# Antibody side chains at a strand-rich site on a bacterial nucleoside phosphorylase

A protein surface built largely from β-strands poses a mixed chemical problem. Backbone groups need hydrogen-bond partners, aromatic side chains need cover, and nearby charges need either a counter-charge or continued access to water. An antibody Fv of 239 residues faced this problem on a bacterial pyrimidine/purine nucleoside phosphorylase. All structures and outcomes here were computed rather than measured, so every effect on binding is a prediction.

Target sequence: MDFTNATIIKKANVYFDGKVSSRTVVLPSGERKTLGFMMPGEYVFGTDAPELMELLAGQAEVRLKEEDPPKTYREGDTFSVPGKSSYSIRAITCLDYCCSYL

Starting Fv: VH: QVQLVQSGAEVKKPGSSVKVSCKASGGDLSDFPIGWVRQAPGQGLEWVGSVDAFFDTRNYARKFQGRVTITADKSSNIAYMELTSLRFEDTAVYYCARIVEYATRSGDRQSTSYMRVWGQGTTVTVSS VL: QSALTQPPSASGSPGQSVTISCTGTYNDILSYAPISWYQQHAGKVPKLMIFEDSLRRSGVPDRFSGSKSGNTASLTVSGLQAEDEADYYCSSSAYGTSHFVFGGGTKLTVL

Folding the sequences together gives this model.
Amino acid sequence: MDFTNATIIKKANVYFDGKVSSRTVVLPSGERKTLGFMMPGEYVFGTDAPELMELLAGQAEVRLKEEDPPKTYREGDTFSVPGKSSYSIRAITCLDYCCSYL
Amino acid sequence: QVQLVQSGAEVKKPGSSVKVSCKASGGDLSDFPIGWVRQAPGQGLEWVGSVDAFFDTRNYARKFQGRVTITADKSSNIAYMELTSLRFEDTAVYYCARIVEYATRSGDRQSTSYMRVWGQGTTVTVSS
Amino acid sequence: QSALTQPPSASGSPGQSVTISCTGTYNDILSYAPISWYQQHAGKVPKLMIFEDSLRRSGVPDRFSGSKSGNTASLTVSGLQAEDEADYYCSSSAYGTSHFVFGGGTKLTVL
């Protein structure tokens, strides 16, 4: 699903020396999202607000708690992360994703 | 689930070299950096250096610059730390550890690091 | 010299709370960089307890808490138990690096 009439923040968000990058888009409603890309690798992200992750391409293994077995997600899948928390994600392939901040 | 298993204890003479191995399982060395930390008897933890196999980069603590070489062999999934020109004060337990990189999406914060998984340690004794 | 200064020892009785401090020795590094805390029982490998100043590693009891104000970080262990007797190290890695510094360690004794 494409976004229309969105404000695109030109400066990229860059993490892990460039292994992960994203751009912020703001919808007409004021809703904020980031459109991102991850190189293969294993990353830990913390959350302030709750997040909804949507995989647009690729495959990943995700753990919301360190002790959990990993769950595999692929193109079209989503997963939610509570606010004030963290999760690990292993990009099995390069990932294309949309993150919504709730 | 990542585990790090190190090579066995070593007894070395002053002036010689030691090479400690750290084999990763349950994860791939291309996915995370490996750090090395040592602990002399009765002393605290001391940073030695690290390797990031993805970028093929190395960082060494200034104290060890010129004497330490840290490498990673992606094909065998083994990291190595070699320390040369050994002295009595190099007697220590040498640990490898998986470095975890952490970020939040606030936009103001760059990646930070901590060591989540540790190897069992390798005792290196330097004596004549 | 450790780049982070900790008291060499601390003690408390079962059920009490103990706070261990960690301060940048040569500069105000902790005003700008996050702190981690490691626990090490005698003869064992270090274990990560707290990262990003105050986030507990999954599985760490909530009686362990971390905080930071300016160049000083604190680890508080409430409801002390015998198994909390161990050495505790603070550590920091500046944003954008994999270079670590450690405190000298604090030996916590449970009386």
């Amino acid at each position: 699903m494409d976004f229309t009439n969105a404000t695109i923040i030109k400066k990229a968000n860059v993490y892990f020396d460039g292994k992960v990058s994203s751009r912020t888009v703001v919808l007409p409603s004021g809703e904020r999202k980031t459109l991102g890309f991850m190189m293969p690798g294993e990353y830990v992200f913390g959350t302030d607000a709750p997040e909804l992750m949507e995989l647009l391409a690729g495959q990943a293994e995700v753990r919301l708690k360190e002790e959990d077995p990993p769950k595999t997600y692929r193109e079209g899948d989503t997963f939610s992360v509570p606010g004030k928390s963290s999760y690990s994600i292993r990009a099995i392939t390069c990932l294309d994703y949309c993150c919504s901040y709730l | 689930q990542v585990q790090l298993v190190q090579s066995g204890a070593e007894v070395k003479k002053p002036g010689s070299s030691v090479k400690v191995s750290c084999k990763a399982s349950g994860g791939d060395l291309s996915d995370f950096p490996i750090g090395w930390v040592r602990q002399a008897p009765g002393q605290g933890l001391e940073w030695v250096g690290s390797v990031d196999a993805f970028f093929d980069t190395r960082n060494y603590a200034r104290k060890f610059q010129g004497r330490v070489t840290i490498t990673a062999d992606k094909s065998s999934n083994i990291a190595y730390m070699e320390l040369t020109s050994l002295r009595f004060e190099d007697t220590a337990v040498y640990y490898c550890a998986r470095i975890v990189e952490y970020a939040t999406r606030s936009g103001d914060r760059q990646s930070t690091s901590y060591m989540r998984v540790w190897g069992q340690g390798t005792t290196v004794t330097v004596s004549s | 010299q450790s780049a982070l200064t900790q008291p060499p020892s601390a003690s408390g009785s079962p059920g009490q709370s103990v706070t261990i401090s960690c301060t940048g020795t040569y500069n105000d590094i902790l005003s700008y960089a996050p702190i981690s805390w490691y626990q090490q029982h005698a003869g064992k490998v270090p274990k990560l307890m707290i990262f990003e100043d105050s986030l507990r590693r999954s599985g760490v009891p909530d009686r362990f808490s971390g905080s930071k104000s300016g160049n000083t970080a604190s680890l508080t262990v409430s409801g002390l138990q015998a198994e909390d007797e161990a050495d505790y190290y603070c550590s920091s890695s500046a944003y954008g690096t994999s270079h670590f510094v450690f405190g000298g360690g604090t030996k916590l004794t449970v009386l």

The prefixes H: and L: mark the antibody's heavy and light chains, and residues without a prefix belong to the target. Numbering runs sequentially along each chain and follows no antibody scheme. Each variant was built on, and compared with, the current lead, initially the starting Fv.

## The CDR-H3 tip and the periphery

In the starting model, CDR-H3 lay along a target strand, with H:Glu101 and H:Ala103 making backbone hydrogen bonds to Val44 and Gly46. The first variant combined H:R105E with L:S58G. H:Arg105 had rested against Tyr15, Phe45 and Tyr101, formed a salt bridge with Glu51 and hydrogen-bonded to Tyr87, while L:Ser58 in CDR-L2 had hydrogen-bonded to Glu67. The modelled interaction got weaker, and the starting Fv remained the lead. H:Glu105 kept only the Tyr101 contact and placed its negative charge near Glu51, and L:Gly58 merely grazed Glu66 and Glu67. Charge repulsion was a plausible cause, although the two mutations could not be separated.

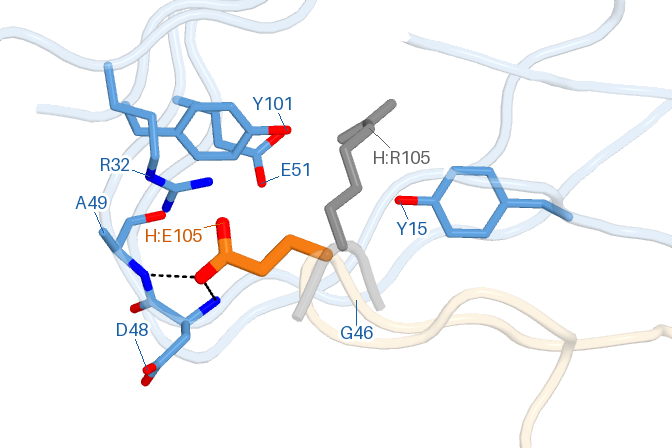
H:R105E near Tyr15, Glu51 and Tyr101, with the old side chain in gray, the new one in orange and target residues in blue. Here and below, any dashes link polar atoms that lie close in one sampled model; the text follows the consensus of the predictions, so the two can differ.

H:T104N altered the preceding residue, a threonine that lay against Gly46. The modelled interaction became much stronger, and this variant became the current lead. H:Asn104 kept the Gly46 contact and added a hydrogen bond to Asp48. Nearby, H:Arg105 gained a hydrogen bond to Tyr97, and H:Ser106 reached the Asp48 backbone and Tyr101, although H:Ser111 lost its bond to the Phe16 backbone. The amide, which extends farther than a threonine hydroxyl, probably anchored the loop tip to the acidic residue.

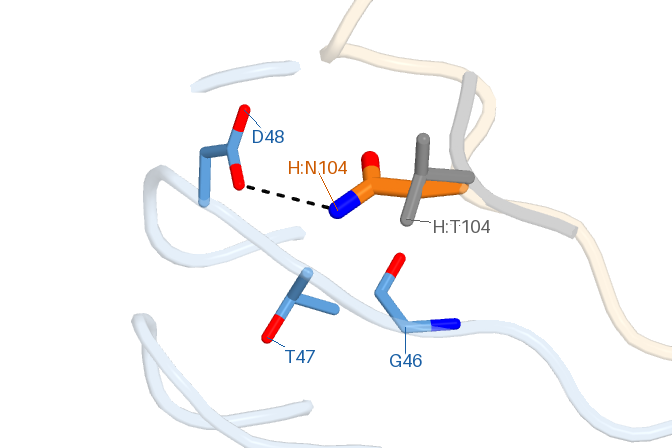
H:T104N beside Gly46, Thr47 and Asp48.

H:R105G removed the side chain that now touched Tyr15 and Phe45, paired with Glu51 and hydrogen-bonded to Tyr87 and Tyr97. This was predicted to be severely damaging. No reliable binding arrangement emerged, so new contacts could not be assigned. Glycine presumably left the aromatic pocket empty and may also have loosened the loop.

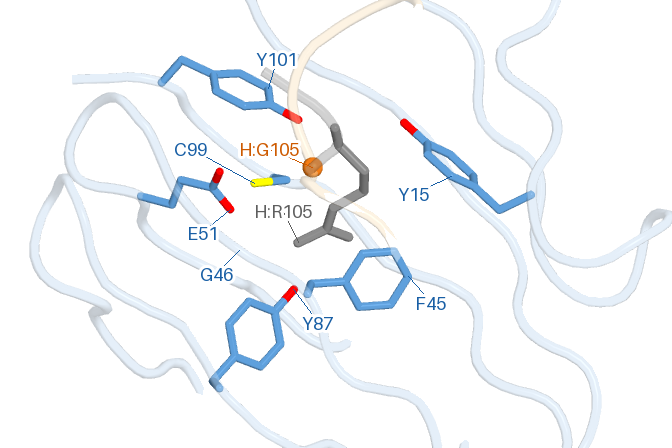
H:R105G with Tyr15, Phe45, Glu51 and Tyr87.

With H:N104I, a branched hydrocarbon replaced the amide that contacted Gly46 and bonded to Asp48. A much weaker modelled interaction resulted. Isoleucine still lay against Gly46, and H:Arg105 gained a backbone hydrogen bond to Tyr15, but the Asp48 bond disappeared. Covering Gly46 was apparently insufficient without a donor for the neighboring aspartate.

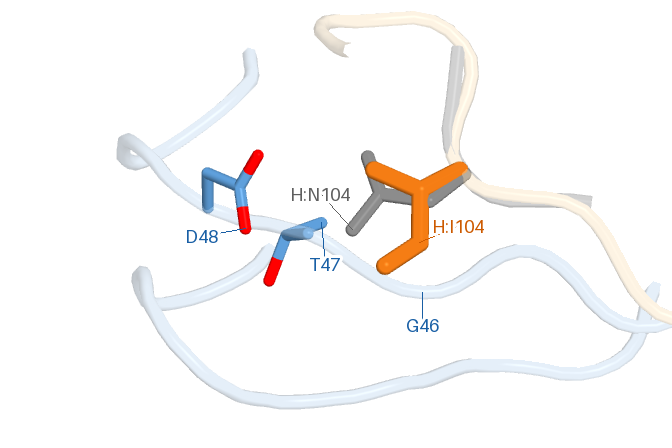
H:N104I alongside Gly46, Thr47 and Asp48.

H:P33R changed a CDR-H1 proline that had no consistent contact with the target. The mutation was predicted to be damaging and was not kept. The arginine only brushed Lys19, while H:Ser106 gained contact with Asp48 and H:Ser111 regained its bond to the Phe16 backbone. These contacts did not explain the result, though lost proline rigidity or a positive charge near Lys19 might have contributed.

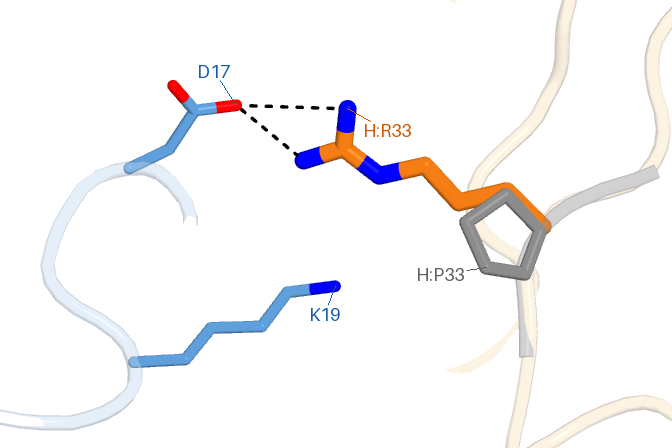
H:P33R in the vicinity of Asp17 and Lys19.

## Along the Val44 strand

H:Y102V shortened a CDR-H3 residue whose ring spanned Val44 and Gly46. The modelled interaction weakened. Valine reached Val44 alone, and although L:Ser58 gained contact with Glu66, several distant links were lost: the H:Asp31 backbone bond to Glu42, its salt bridge with Arg90, and the salt bridge between H:Asp52 and Lys19. The broad ring may have helped set the position of the whole Fv on the strand.

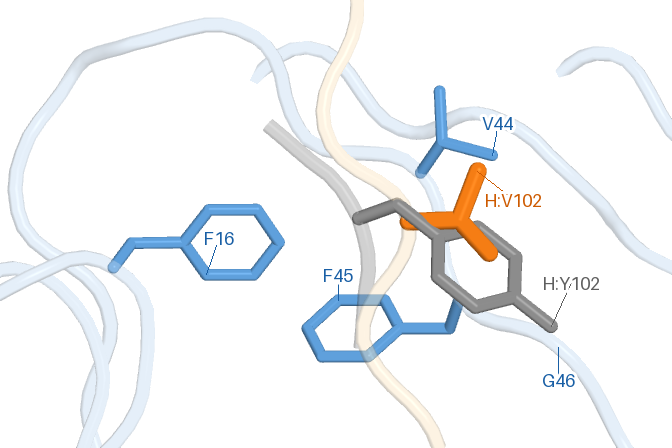
H:Y102V over Val44, Phe45 and Gly46.

H:F55Y and H:Y102F together added a hydroxyl to one ring and removed it from another. H:Phe55 in CDR-H2 had leaned on Lys19, and H:Tyr102 on Val44 and Gly46. The pair was predicted to be highly damaging. Both new rings kept those contacts, but H:Asp31 parted from Gly41 and H:Phe54 from Met39. Such modest changes did not account for so large an effect, and neither mutation could be singled out.

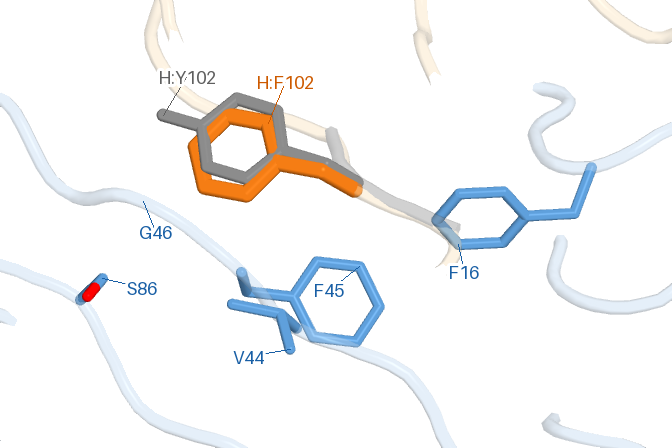
H:Y102F with Phe16, Val44 and Gly46.

H:E101L replaced a glutamate that touched Phe16 and Lys19, formed a salt bridge with that lysine and bonded to Val44 through the backbone. The change was predicted to be strongly advantageous, and it joined H:T104N in the current lead. Leucine gave up the salt bridge but preserved the other contacts and added Tyr43, while H:Ser106 settled against Asp48. Two aromatic rings and the hydrocarbon stem of a lysine probably made better surroundings for a nonpolar group than for a carboxylate, which is costly to strip of water.

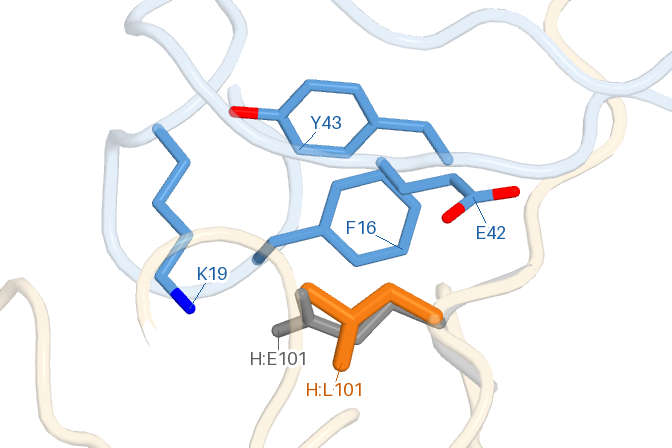
H:E101L among Phe16, Lys19 and Tyr43.

Another variant paired H:F55L with H:Y102K, removing the rings that sat against Lys19 and against Val44 and Gly46, respectively. Here the modelled interaction got far weaker. H:Leu55 still touched Lys19, but H:Lys102 reached only Val44. H:Val100 also lost contact with Val44, and H:Ser111 with Phe16. A flexible, charged chain was probably a poor cover for this stretch of strand, although the mutation at H:55 may have shared responsibility.

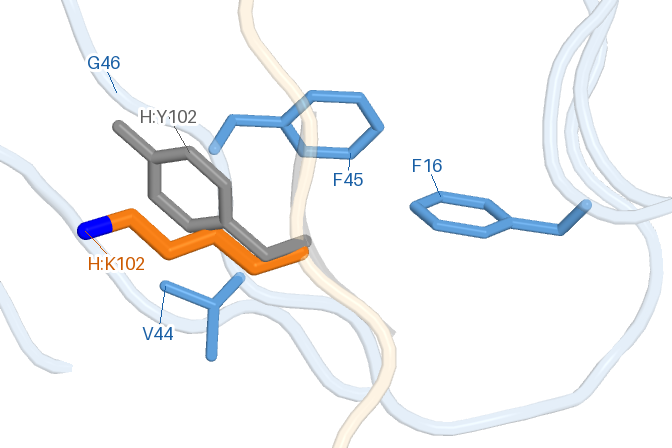
H:Y102K beside Phe16, Val44 and Gly46.

H:L101N was tested with H:T112D, both in CDR-H3. The leucine had nestled among Phe16, Lys19 and Tyr43 with its backbone bonded to Val44, whereas the threonine had scarcely reached Phe16. Together they were predicted to be damaging. H:Asn101 retained Phe16 and the backbone bond but lost Lys19 and Tyr43. H:Asp112 stayed marginal, and H:Phe55 picked up Met39. The result fitted a preference for nonpolar bulk at H:101, though a cost from the added aspartate could not be excluded.

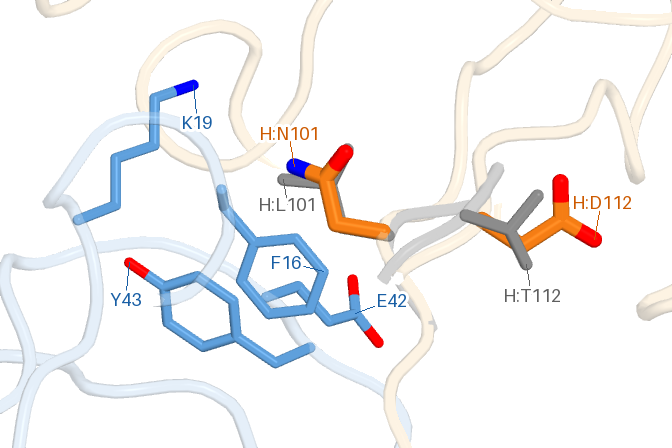
H:L101N and H:T112D, shown with target residues Phe16, Lys19 and Tyr43.

H:Y102M put a flexible, nonpolar chain in place of the ring across Val44 and Gly46. The modelled interaction was greatly weakened. Like valine and lysine, methionine touched only Val44. Contacts elsewhere shifted: H:Phe54 moved from Pro40 to Lys19, H:Asp31 lost packing against Arg90, and H:Leu101 lost Tyr43, while H:Arg105 gained Tyr101 and L:Ser58 bonded to Glu67. Hydrophobicity alone seemed inadequate here, perhaps because Gly46, lacking a side chain, exposes backbone that suits a flat ring.

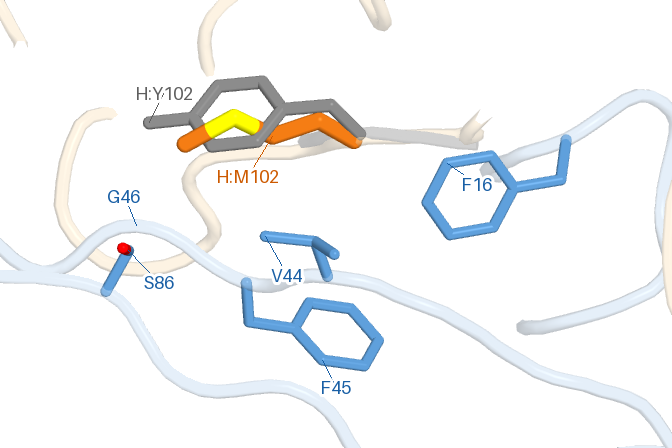
H:Y102M above Val44, Phe45 and Gly46.

## Acidic residues and the aromatic pocket

H:N104S and L:R57P changed the partners of two acidic residues. H:Asn104 had touched Gly46 and bonded to Asp48, and L:Arg57 in CDR-L2 had formed a salt bridge with Glu66. The combination made the modelled interaction weaker. Serine made only a glancing contact with Gly46, proline had no lasting target contact, and H:Arg105 lost its bond to Tyr97, though H:Phe55 gained Met39. Serine, like threonine, was probably too short to reach Asp48, but the missing salt bridge could also have mattered.

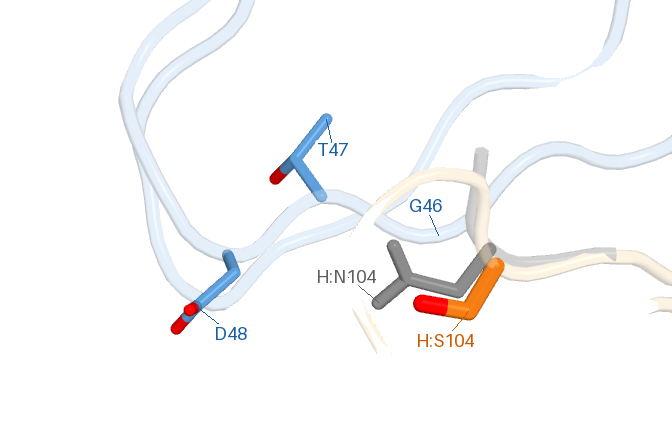
H:N104S next to Gly46, Thr47 and Asp48.

H:R105Y substituted an aromatic ring for the arginine that contacted Tyr15 and Phe45 and bonded to Glu51, Tyr87 and Tyr97. The prediction was that this would be very damaging. Tyrosine fitted against Tyr15, Phe45 and Tyr101 and kept the Tyr97 hydrogen bond, and H:Phe55 again gained Met39. The links to Glu51 and Tyr87, however, were gone. Filling the pocket seemed insufficient without a positive charge to pair with Glu51, something that glutamate and glycine had also lacked.

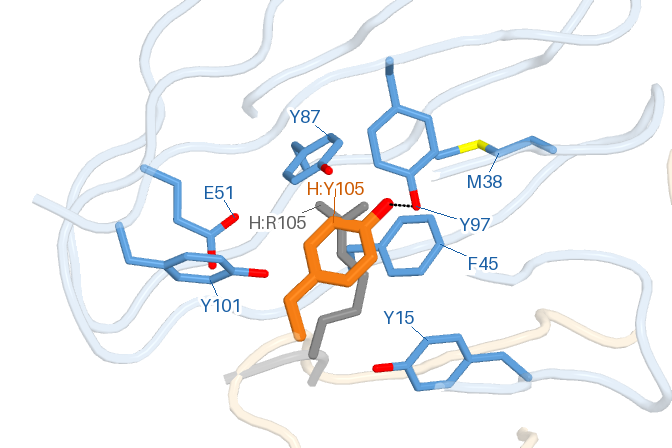
H:R105Y among Tyr15, Phe45, Glu51, Tyr87 and Tyr97.

## The Met39 and Phe16 loops

H:F54L in CDR-H2 was combined with L:T97V in CDR-L3. The phenylalanine had covered Met39 and Pro40, whereas the threonine had made no persistent target contact. The modelled interaction got stronger, and both mutations entered the current lead. H:Leu54 kept Pro40, and H:Phe55 took over Met39. L:Val97 lay against Phe16 and Asp17 and made a backbone hydrogen bond with the latter, while H:Ser111 gained Tyr15. H:Asp31 left Gly41 and came close to the like charge of Glu42. The new light-chain contacts offered a plausible explanation, but neither mutation was tested alone.

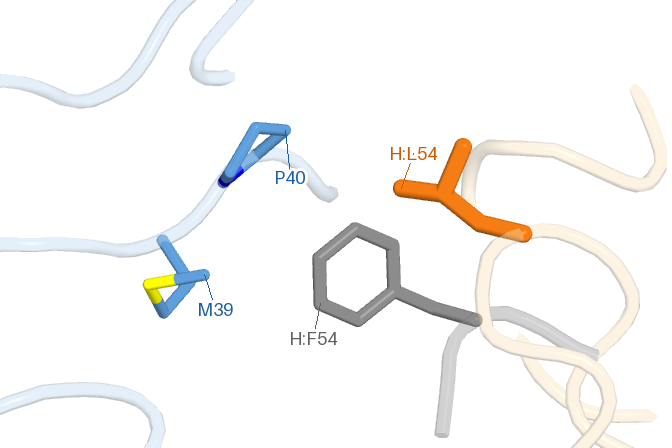
H:F54L beside Met39 and Pro40.

## What the predictions favor at this site

The best design overall carried H:F54L, H:E101L, H:T104N and L:T97V. Its interface was predicted with confidence, and its modelled interaction was much stronger than that of the starting Fv.

Final Fv: VH: QVQLVQSGAEVKKPGSSVKVSCKASGGDLSDFPIGWVRQAPGQGLEWVGSVDALFDTRNYARKFQGRVTITADKSSNIAYMELTSLRFEDTAVYYCARIVLYANRSGDRQSTSYMRVWGQGTTVTVSS VL: QSALTQPPSASGSPGQSVTISCTGTYNDILSYAPISWYQQHAGKVPKLMIFEDSLRRSGVPDRFSGSKSGNTASLTVSGLQAEDEADYYCSSSAYGVSHFVFGGGTKLTVL

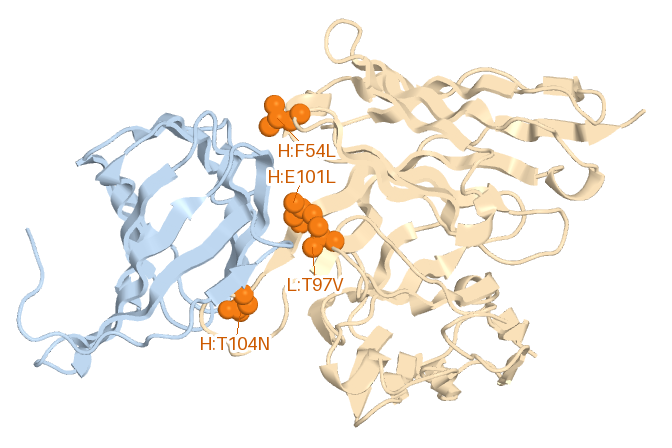
The whole final complex, with the target in pale blue, the Fv in pale orange and side chains that differ from the start as orange spheres.

The predictions favored a CDR-H3 bonded to the backbone of Val44 and Gly46, with its side chains matched to the surface alongside. The preferred residues were a nonpolar leucine at H:101 against Phe16 and Tyr43, tyrosine at H:102 across Val44 and Gly46, asparagine at H:104 to reach Asp48, and arginine at H:105 to pair with Glu51 amid the aromatic rings. Aliphatic residues at H:54 and L:97 were favored as a pair. Salt bridges from H:Asp31 to Arg90, H:Asp52 to Lys19, H:Arg98 to Glu42 and H:Arg116 to Glu66 surrounded this core, although their individual value went untested.

The models argued against charged or polar residues at H:101, non-aromatic residues at H:102, short or nonpolar residues at H:104, loss of the positive charge at H:105, and arginine at H:33. Phenylalanine at H:102 and the substitutions at H:55 appeared only in double mutants with weaker predicted binding, so retaining H:Tyr102 and H:Phe55 was the better-supported choice.